# Side-chain mutations in a minibinder against a RelE/ParE family toxin

The target is a type II toxin-antitoxin system RelE/ParE family toxin from Duganella vulcania: MIVRWSRAAEKSFGDTLRRIHQQDPGTSQLILQRVHRALAVLVIQPGVGTPIPGTHIRRFVIPRTGHYIDYRVVDGELLISKWMRQTRKRKN

The starting design is a 92-residue minibinder: SLEEIEKMIEKLNKEQLSLFILVAIYLAEYEDENGGGYSSYFDEESQYEEVKKGSKEEAKEFIKKFMKENKELFEKHKDFFIKSIEELLEDQ

Computed backbone of the complex, before any changes:
Amino acid sequence: MIVRWSRAAEKSFGDTLRRIHQQDPGTSQLILQRVHRALAVLVIQPGVGTPIPGTHIRRFVIPRTGHYIDYRVVDGELLISKWMRQTRKRKN
Amino acid sequence: SLEEIEKMIEKLNKEQLSLFILVAIYLAEYEDENGGGYSSYFDEESQYEEVKKGSKEEAKEFIKKFMKENKELFEKHKDFFIKSIEELLEDQ
Repeated sequence: MIVRWSRAAEKSFGDTLRRIHQQDPGTSQLILQRVHRALAVLVIQPGVGTPIPGTHIRRFVIPRTGHYIDYRVVDGELLISKWMRQTRKRKN
Repeated sequence: SLEEIEKMIEKLNKEQLSLFILVAIYLAEYEDENGGGYSSYFDEESQYEEVKKGSKEEAKEFIKKFMKENKELFEKHKDFFIKSIEELLEDQ
């Protein structure tokens, strides 16, 4: 299964990596590795992500990156439409 | 049953075993967020690298131990894990 990024998601992800790299290159490399591992899993089992009700989109919080992606499977490809920082308020 | 999953993981190579442990940890973290009672103390990056670095037999023993410690997760999601192994075997 091929991974594709929307232009907006690719730009957002790239901007995140560049900002972090300027302050801590080691952290930016860890984030890239964690994203690549998450994507390797998602192409095998897209079902690990949470369905967003009322849509064909799933959300996956990528461990230890502080970010999530929104994605869907389209024509046998994994299309990533969003890369976003978790801004979740306190649980409950 | 867990025996069926255990038999199927015998067919996986080390790379596939490393990805399978990530599938399991990602699902377990999702279950923990939803009150499943699974411990999220496993560092997914460290666990992935440990499985990848060890012998094939060490990787299988780690996964079998993880399954025994999390029986309810694997029993609840048996078909999910069977499908994941099938996808790993087909993707080679």

The target site has a hydrophobic patch formed by Val41, Ile44, Val48, Phe60 and Pro63, alongside polar Gln45 and the basic residues Arg34, Arg37 and Arg64. The starting binder covers it with helices 2, 3 and 5 and a loop.

All structures and changes in binding described here are computed, not measured. Each candidate is made from, and compared with, the best design so far, called the template.

## F42Y and E69K

Neither binder Phe42, in a loop, nor Glu69, in helix 4, touches the target consistently. With both mutated, the candidate greatly underperforms in silico. It cannot be placed reliably on the target, so contacts do not explain the loss.

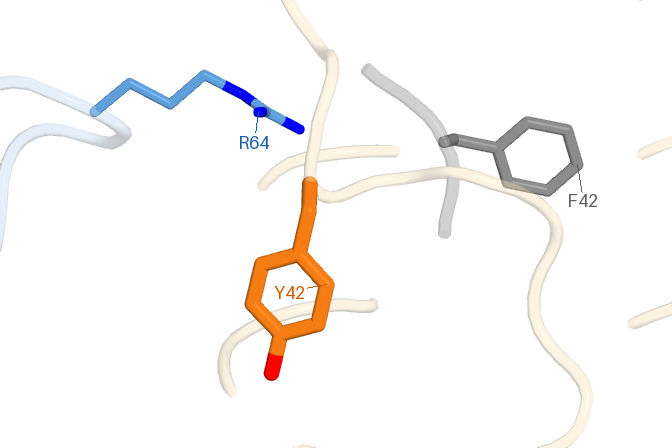
F42Y near target Arg64, with the candidate overlaid on the template's pose (old side chain gray, new orange, target residues blue). Dashes in these pictures mark polar contacts in a single prediction; the discussion ignores those that don't recur across predictions.

## E44F and F80Q

Binder Glu44 in helix 3 rests on target Pro63, while Phe80 in helix 5 covers target Gln45, Gly47 and Val48. Predicted binding is weaker after these mutations. No dependable pose emerges, so lost hydrophobic packing at position 80 is only a possible cause.

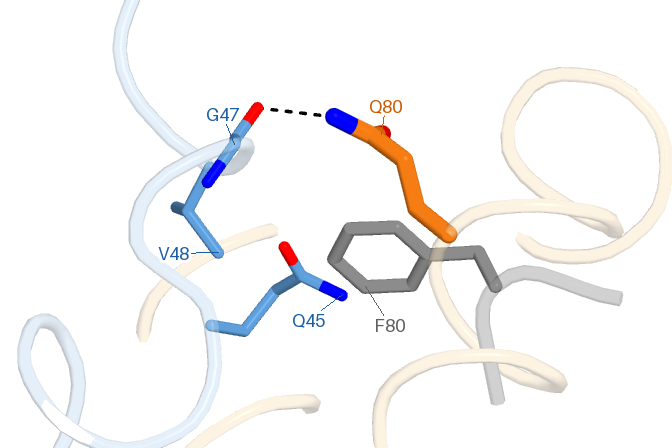
F80Q beside target Gln45, Gly47 and Val48.

## Y30Q and E45D

Binder Tyr30 in helix 2 lies against target Thr50, and Glu45 in helix 3 forms salt bridges with target Arg34 and Arg37. The pair of mutations is predicted to boost binding greatly, and this candidate becomes the template.

Gln30 now meets target Phe60, and Asp45 preserves the salt bridges. A slimmer residue at 30 may fit better, or the shorter acid may hold the arginines with less flexibility to lose; the effects are not separated.

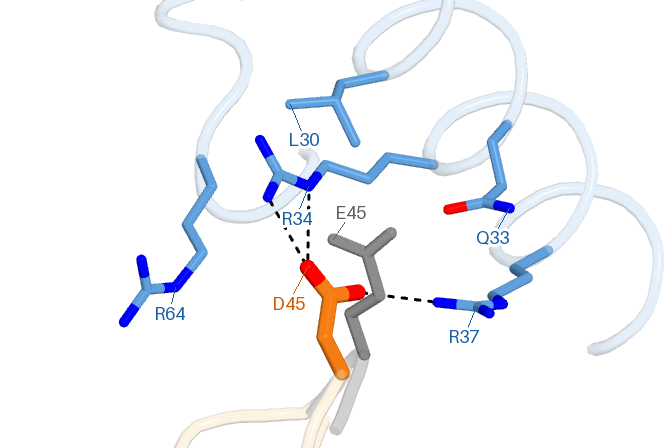
E45D among target Leu30, Gln33, Arg34, Arg37 and Arg64.

## E33D and D43E

The binder's loop acids Glu33 and Asp43 pair with target Arg90 and Arg64, respectively. Shortening one and lengthening the other leaves predicted binding about the same, and the template stays.

Both lose their salt bridges, although Glu43 still touches Arg64. The binder shifts and its Glu29 pairs with that arginine instead, which may compensate.

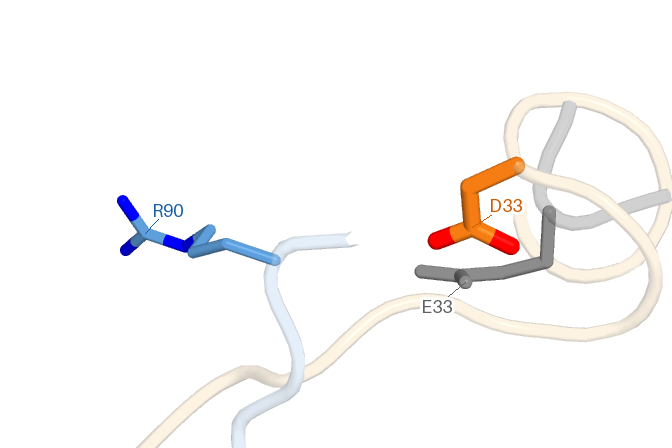
E33D near target Arg90.

## K83Q and E87R

In binder helix 5, Lys83 only grazes target Gln45, and Glu87 scarcely reaches target Ile44. The mutated design outperforms the template in silico and replaces it.

Gln83 and Arg87 both hydrogen-bond to target Gln45. Arg87 also lies along target Ile44 and bonds to its backbone, while binder Asp91 gains contact with the same isoleucine. Turning marginal contacts into hydrogen bonds plausibly explains the gain, though neither mutation is isolated.

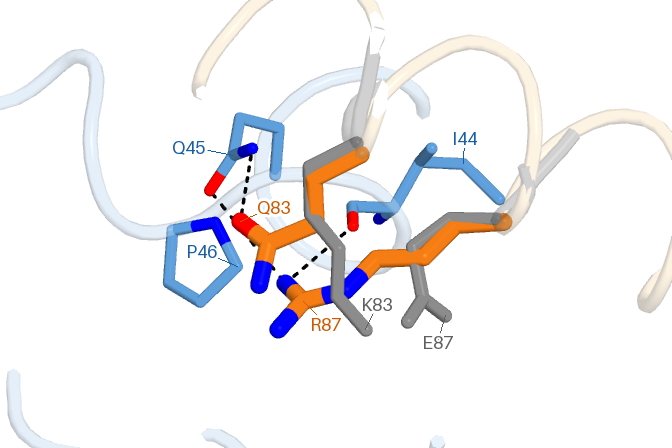
E87R and K83Q with target Ile44, Gln45 and Pro46.

## L22I and Q30V

Binder Leu22 sits against target Val41, and Gln30, further along helix 2, brushes target Val48 and Thr50. Placing β-branched residues at both gives a poorer predicted binder.

Ile22 adds contact with target Arg37 and Val30 meets target Phe60, but binder Glu49 loses its salt bridge to Arg37. That loss, or the lower helix propensity of β-branched residues, may outweigh the extra packing.

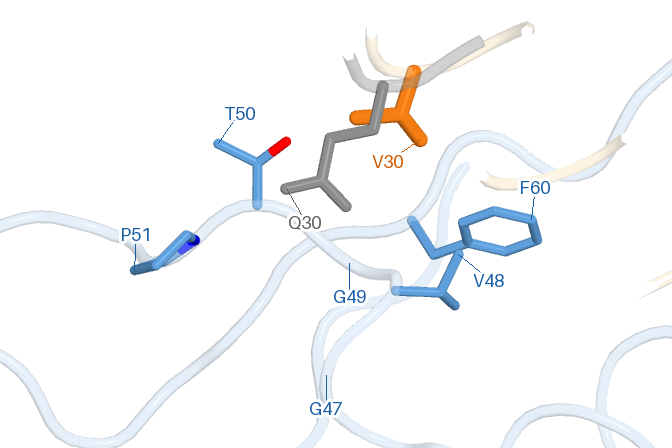
Q30V with target Gly47 through Pro51 and Phe60.

## D45E and Q83W

Binder Asp45 bridges target Arg34 and Arg37, and Gln83 hydrogen-bonds to target Gln45. Restoring glutamate and introducing tryptophan is predicted to diminish binding.

Glu45 retains the bridges, whereas Trp83 lies on target Gln45 and Pro46 without the hydrogen bond. Binder Arg87 also loses its bond to Gln45, suggesting that bulk is a poor substitute for polar pairing here.

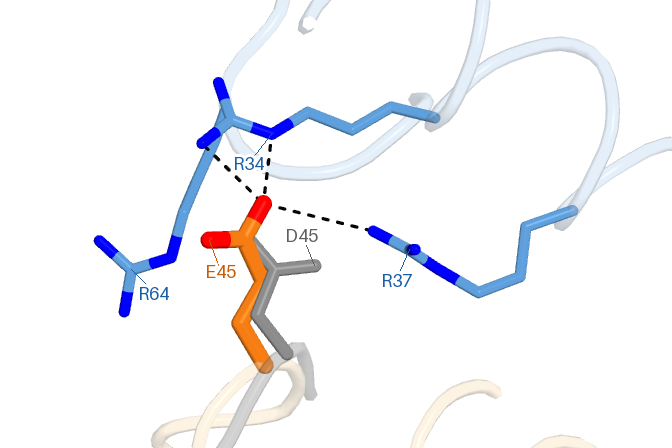
D45E among target Arg34, Arg37 and Arg64.

## F80Q and L88I

In helix 5, binder Phe80 covers target Gln45, Gly47 and Val48, and Leu88 contacts target Ile44. This candidate underperforms in silico.

The pose shifts, with Ile88 still on target Ile44 but Gln80 only skimming target Gln45. Both candidates carrying F80Q fare poorly, consistent with a need for nonpolar cover at this position.

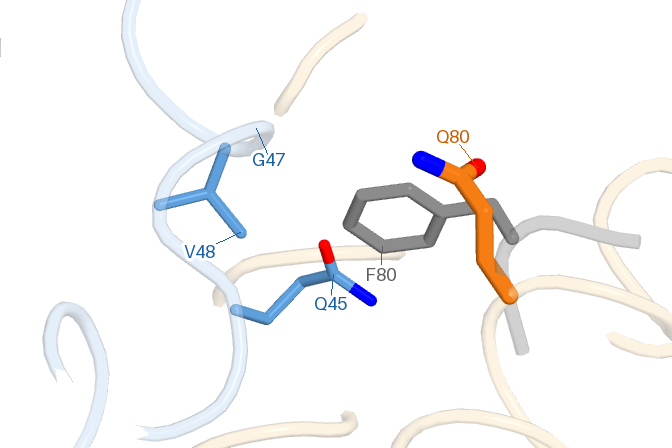
F80Q with target Gln45, Gly47 and Val48.

## Y48R and S84T

Binder Tyr48 in helix 3 leans on target Arg37, and Ser84 in helix 5 hydrogen-bonds to target Gln45. Predicted binding is essentially unchanged by the mutations, and neither is retained.

Thr84 conserves the hydroxyl and its bond. Arg48 still lies against target Arg37 despite their like charges, perhaps tolerated because binder acids are nearby.

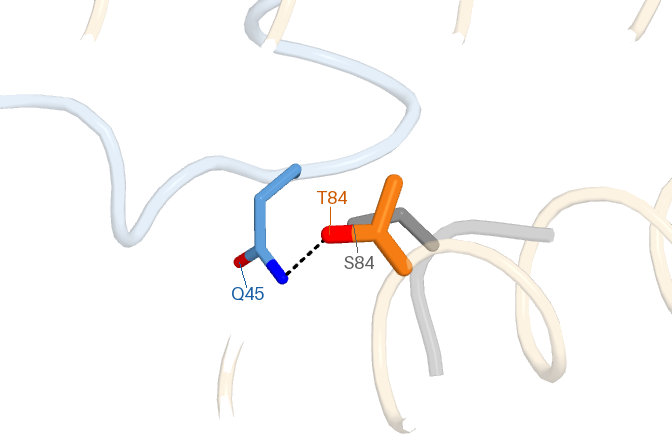
S84T beside target Gln45.

## Q30Y and D43R

Binder Gln30 lightly touches target Val48 and Thr50, while Asp43 forms a salt bridge with target Arg64. With tyrosine restored and the loop charge reversed, predicted binding is much weaker.

Tyr30 hydrogen-bonds to target Thr50 and contacts Phe60, but Arg43 hardly reaches target Arg64. Replacing attraction with repulsion probably hurts, and the return to tyrosine may undo part of the earlier gain.

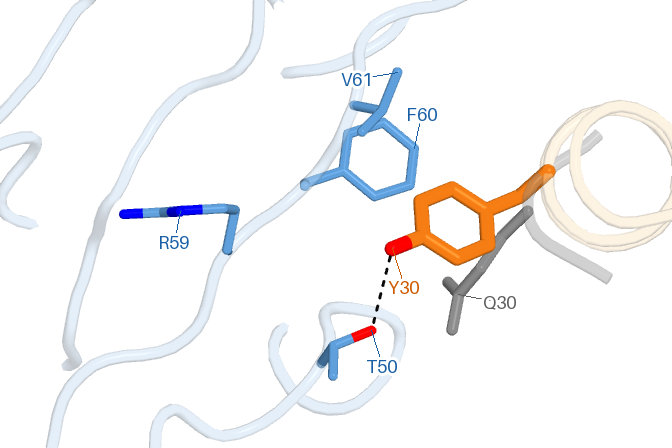
Q30Y with target Thr50, Arg59, Phe60 and Val61, the old binder overlaid on the new pose.

## E29P and E49R

Binder Glu29 in helix 2 just reaches target Pro63, and Glu49 in helix 3 pairs with target Arg37. The candidate roughly matches the template in silico and is not carried forward.

Its pose is different, however. Pro29 has no stable contact, while Arg49 meets target Arg7, the Trp5 backbone and, through a salt bridge, Glu10. The tie therefore says little about tolerance in the original pose.

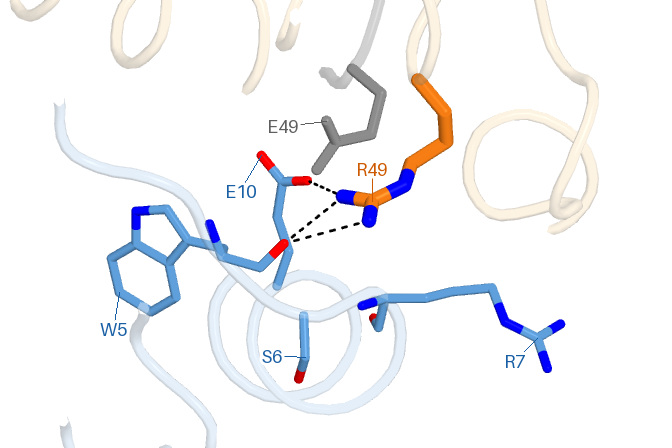
E49R with target Trp5, Ser6, Arg7 and Glu10, the old binder overlaid on the new pose.

## D43E and R87L

Binder Asp43 pairs with target Arg64, and Arg87 hydrogen-bonds to target Gln45 and the Ile44 backbone. Mutating both yields a comparable predicted binder, so the template stands.

Glu43 touches Arg64 without a salt bridge, and Leu87 makes only glancing contact. New helix 2 packing against target Arg37, Val61 and Pro63 may offset these losses.

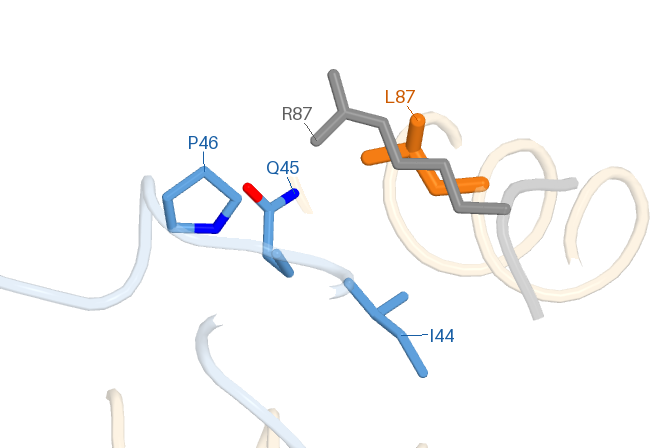
R87L beside target Ile44, Gln45 and Pro46.

## E31R and F80M

Binder Glu31 in helix 2 has no lasting target contact, whereas Phe80 lies over target Gln45, Gly47 and Val48. Predicted binding is stronger with these mutations, and both enter the template.

Arg31 hydrogen-bonds to the backbone of target Gly47, Val48 and Gly49, despite approaching target Arg58. Met80 still covers target Gln45 and Gly47 and adds a backbone hydrogen bond to Gln45. Arginine is well suited to exposed carbonyls, and flexible methionine may leave it room while remaining nonpolar, but their shares of the gain are unknown.

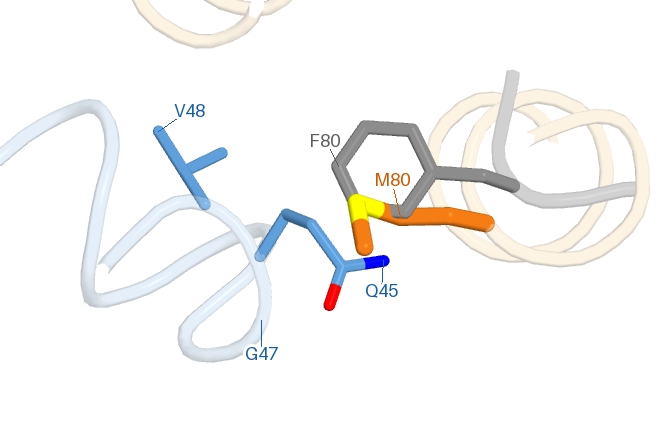
F80M against target Gln45, Gly47 and Val48.

## Q30W and R31I

In the new template, binder Gln30 contacts target Phe60 and Val61 and bonds to the Val61 backbone, while Arg31 holds the target backbone from Gly47 to Gly49. Hydrophobic replacements make a far poorer predicted binder.

Trp30 settles on target Val48, Ile31 finds no steady partner, and the pose shifts, costing binder Met80 its packing. Removing the hydrogen bonds to the target backbone is a likely cause.

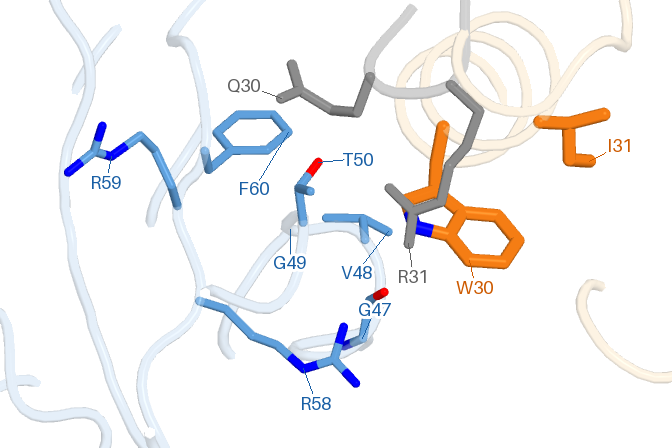
Q30W and R31I with target Gly47 through Thr50 and Arg58 through Phe60.

## E44A and L73F

Binder Glu44 lies against target Arg37 and Pro63, while Leu73 in helix 5 makes no regular target contact. The mutations have little effect on predicted binding and are not kept.

Neither new residue engages the target, which suggests that the packing of Glu44 is dispensable.

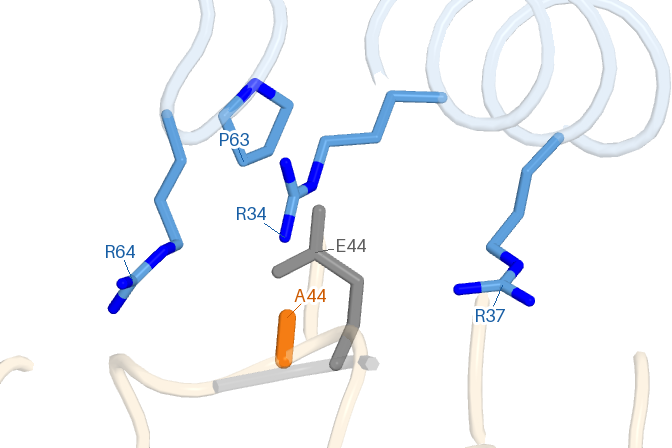
E44A near target Arg34, Arg37, Pro63 and Arg64.

## L22I and R87A

Binder Leu22 contacts target Arg37 and Val41, and Arg87 bonds to the backbone of target Ile44. Together, these mutations are predicted to diminish binding.

Ile22 keeps the same partners, but Ala87 touches Ile44 without the bond, and binder Arg31 loses its bond to target Val48. Since R87L is tolerated in an earlier candidate, L22I, present in two unfavorable pairs, may bear some of the cost.

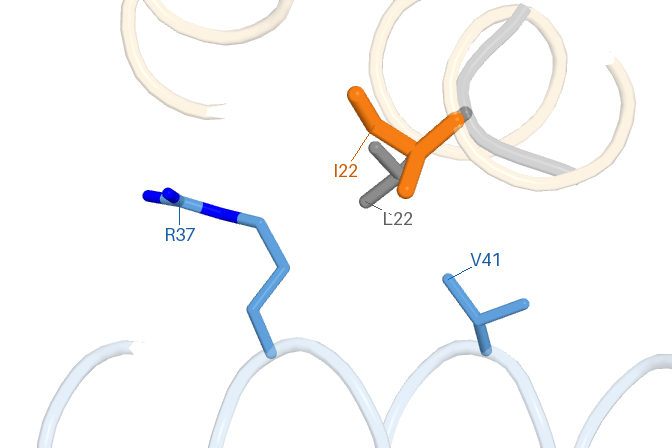
L22I against target Arg37 and Val41.

## E44I and S84E

Binder Glu44 rests on target Arg37 and Pro63, and Ser84 hydrogen-bonds to target Gln45. The candidate underperforms in silico by a wide margin.

The new isoleucine still meets Pro63, but Glu84 makes only faint contact. Binder Gln83 also loses its bond to target Gln45, and Leu88 its hold on target Ile44. Given the tolerance of E44A and S84T, the likelier explanation is that a long, charged residue at 84 unseats helix 5.

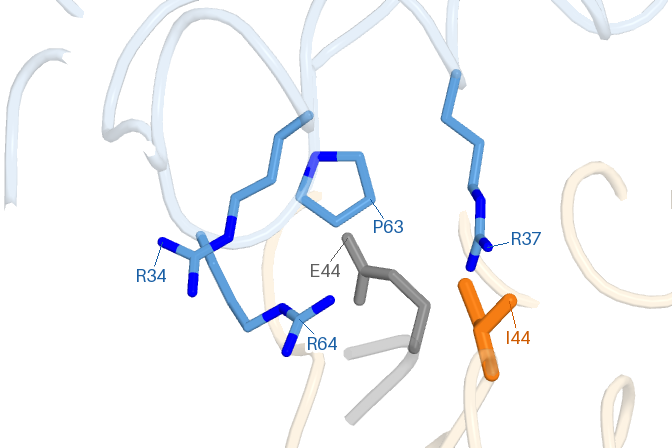
E44I near target Arg34, Arg37, Pro63 and Arg64.

## Q30M and R87V

Binder Gln30 and Arg87 hydrogen-bond to the target backbone at Val61 and Ile44, respectively. Predicted binding is weaker when both become nonpolar.

Met30 still contacts target Phe60 and Val61, and Val87 touches target Ile44, but neither side chain can donate a hydrogen bond. Binder Arg31 also releases target Gly49. Packing alone appears not to replace these bonds.

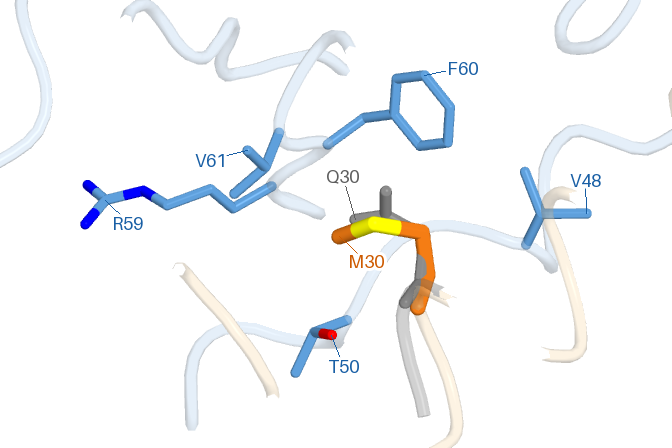
Q30M with target Val48, Thr50, Arg59, Phe60 and Val61.

## Y26A and E44A

Binder Tyr26 in helix 2 spans target Arg37, Ala38, Val41, Phe60 and Pro63, and Glu44 shares Arg37 and Pro63. Trimming both to alanine leaves predicted binding about level, and the template is retained.

Ala26 still meets target Val41 and Phe60, Ala44 loses contact, and binder Val23 reaches target Ile44. The contacts do not readily explain why removing so broadly packed a ring costs so little.

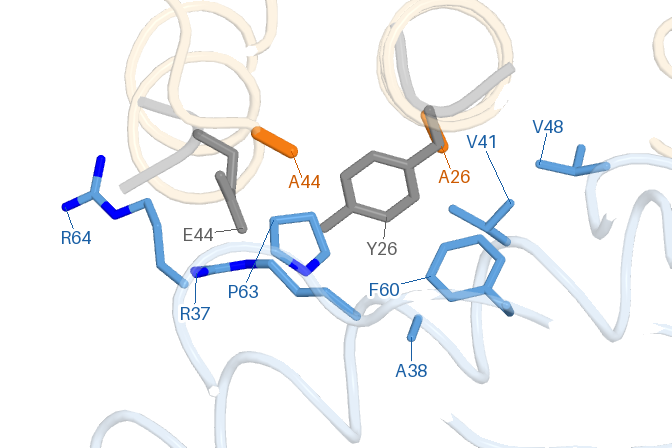
Y26A and E44A with target Arg37, Ala38, Val41, Val48, Phe60, Pro63 and Arg64.

## The resulting design

The best design carries Y30Q, E31R, E45D, F80M, K83Q and E87R. It is a far better predicted binder than the start, with a confidently modelled interface, and has this sequence: SLEEIEKMIEKLNKEQLSLFILVAIYLAEQRDENGGGYSSYFDEDSQYEEVKKGSKEEAKEFIKKFMKENKELFEKHKDMFIQSIERLLEDQ

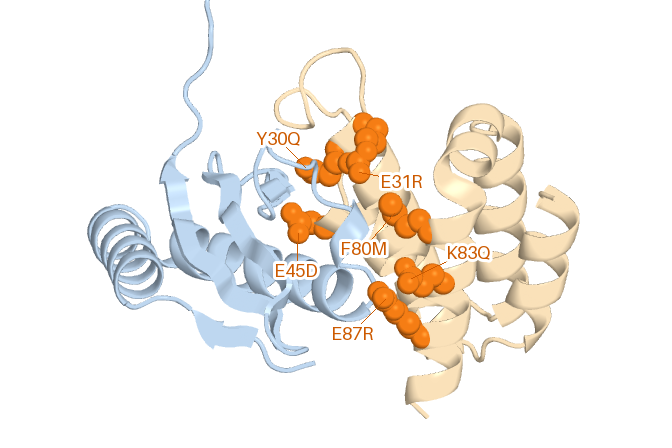
The final complex, with the target pale blue, the binder pale orange and side chains that differ from the start as orange spheres.

## What this target wants from a binder

The predictions favor hydrophobic contact supported by hydrogen bonds to the target's backbone, although paired mutations make each positional preference an inference. On binder helix 2, glutamine at 30 and arginine at 31 reach the target backbone at Val61 and from Gly47 to Gly49. Binder Leu19, Leu22, Val23 and Leu27 cover target Val41, Ile44 and Val48.

On helix 5, the favored arrangement surrounds target Gln45 with a nonpolar residue at 80, glutamine at 83 and a small hydroxyl residue at 84. Binder Arg87 and Leu88 engage target Ile44, though leucine at 87 is tolerated in one setting. Acids at binder positions 43, 45 and 49 complement the target's arginines, with aspartate apparently preferred at 45. The side chains of binder Tyr26 and Glu44 seem to matter less than their contacts suggest.

The predictions argue against aromatic or aliphatic replacements at binder positions 30 and 31, glutamine at 80, tryptophan at 83, glutamate at 84, a positive charge at 43 and, more tentatively, isoleucine at 22.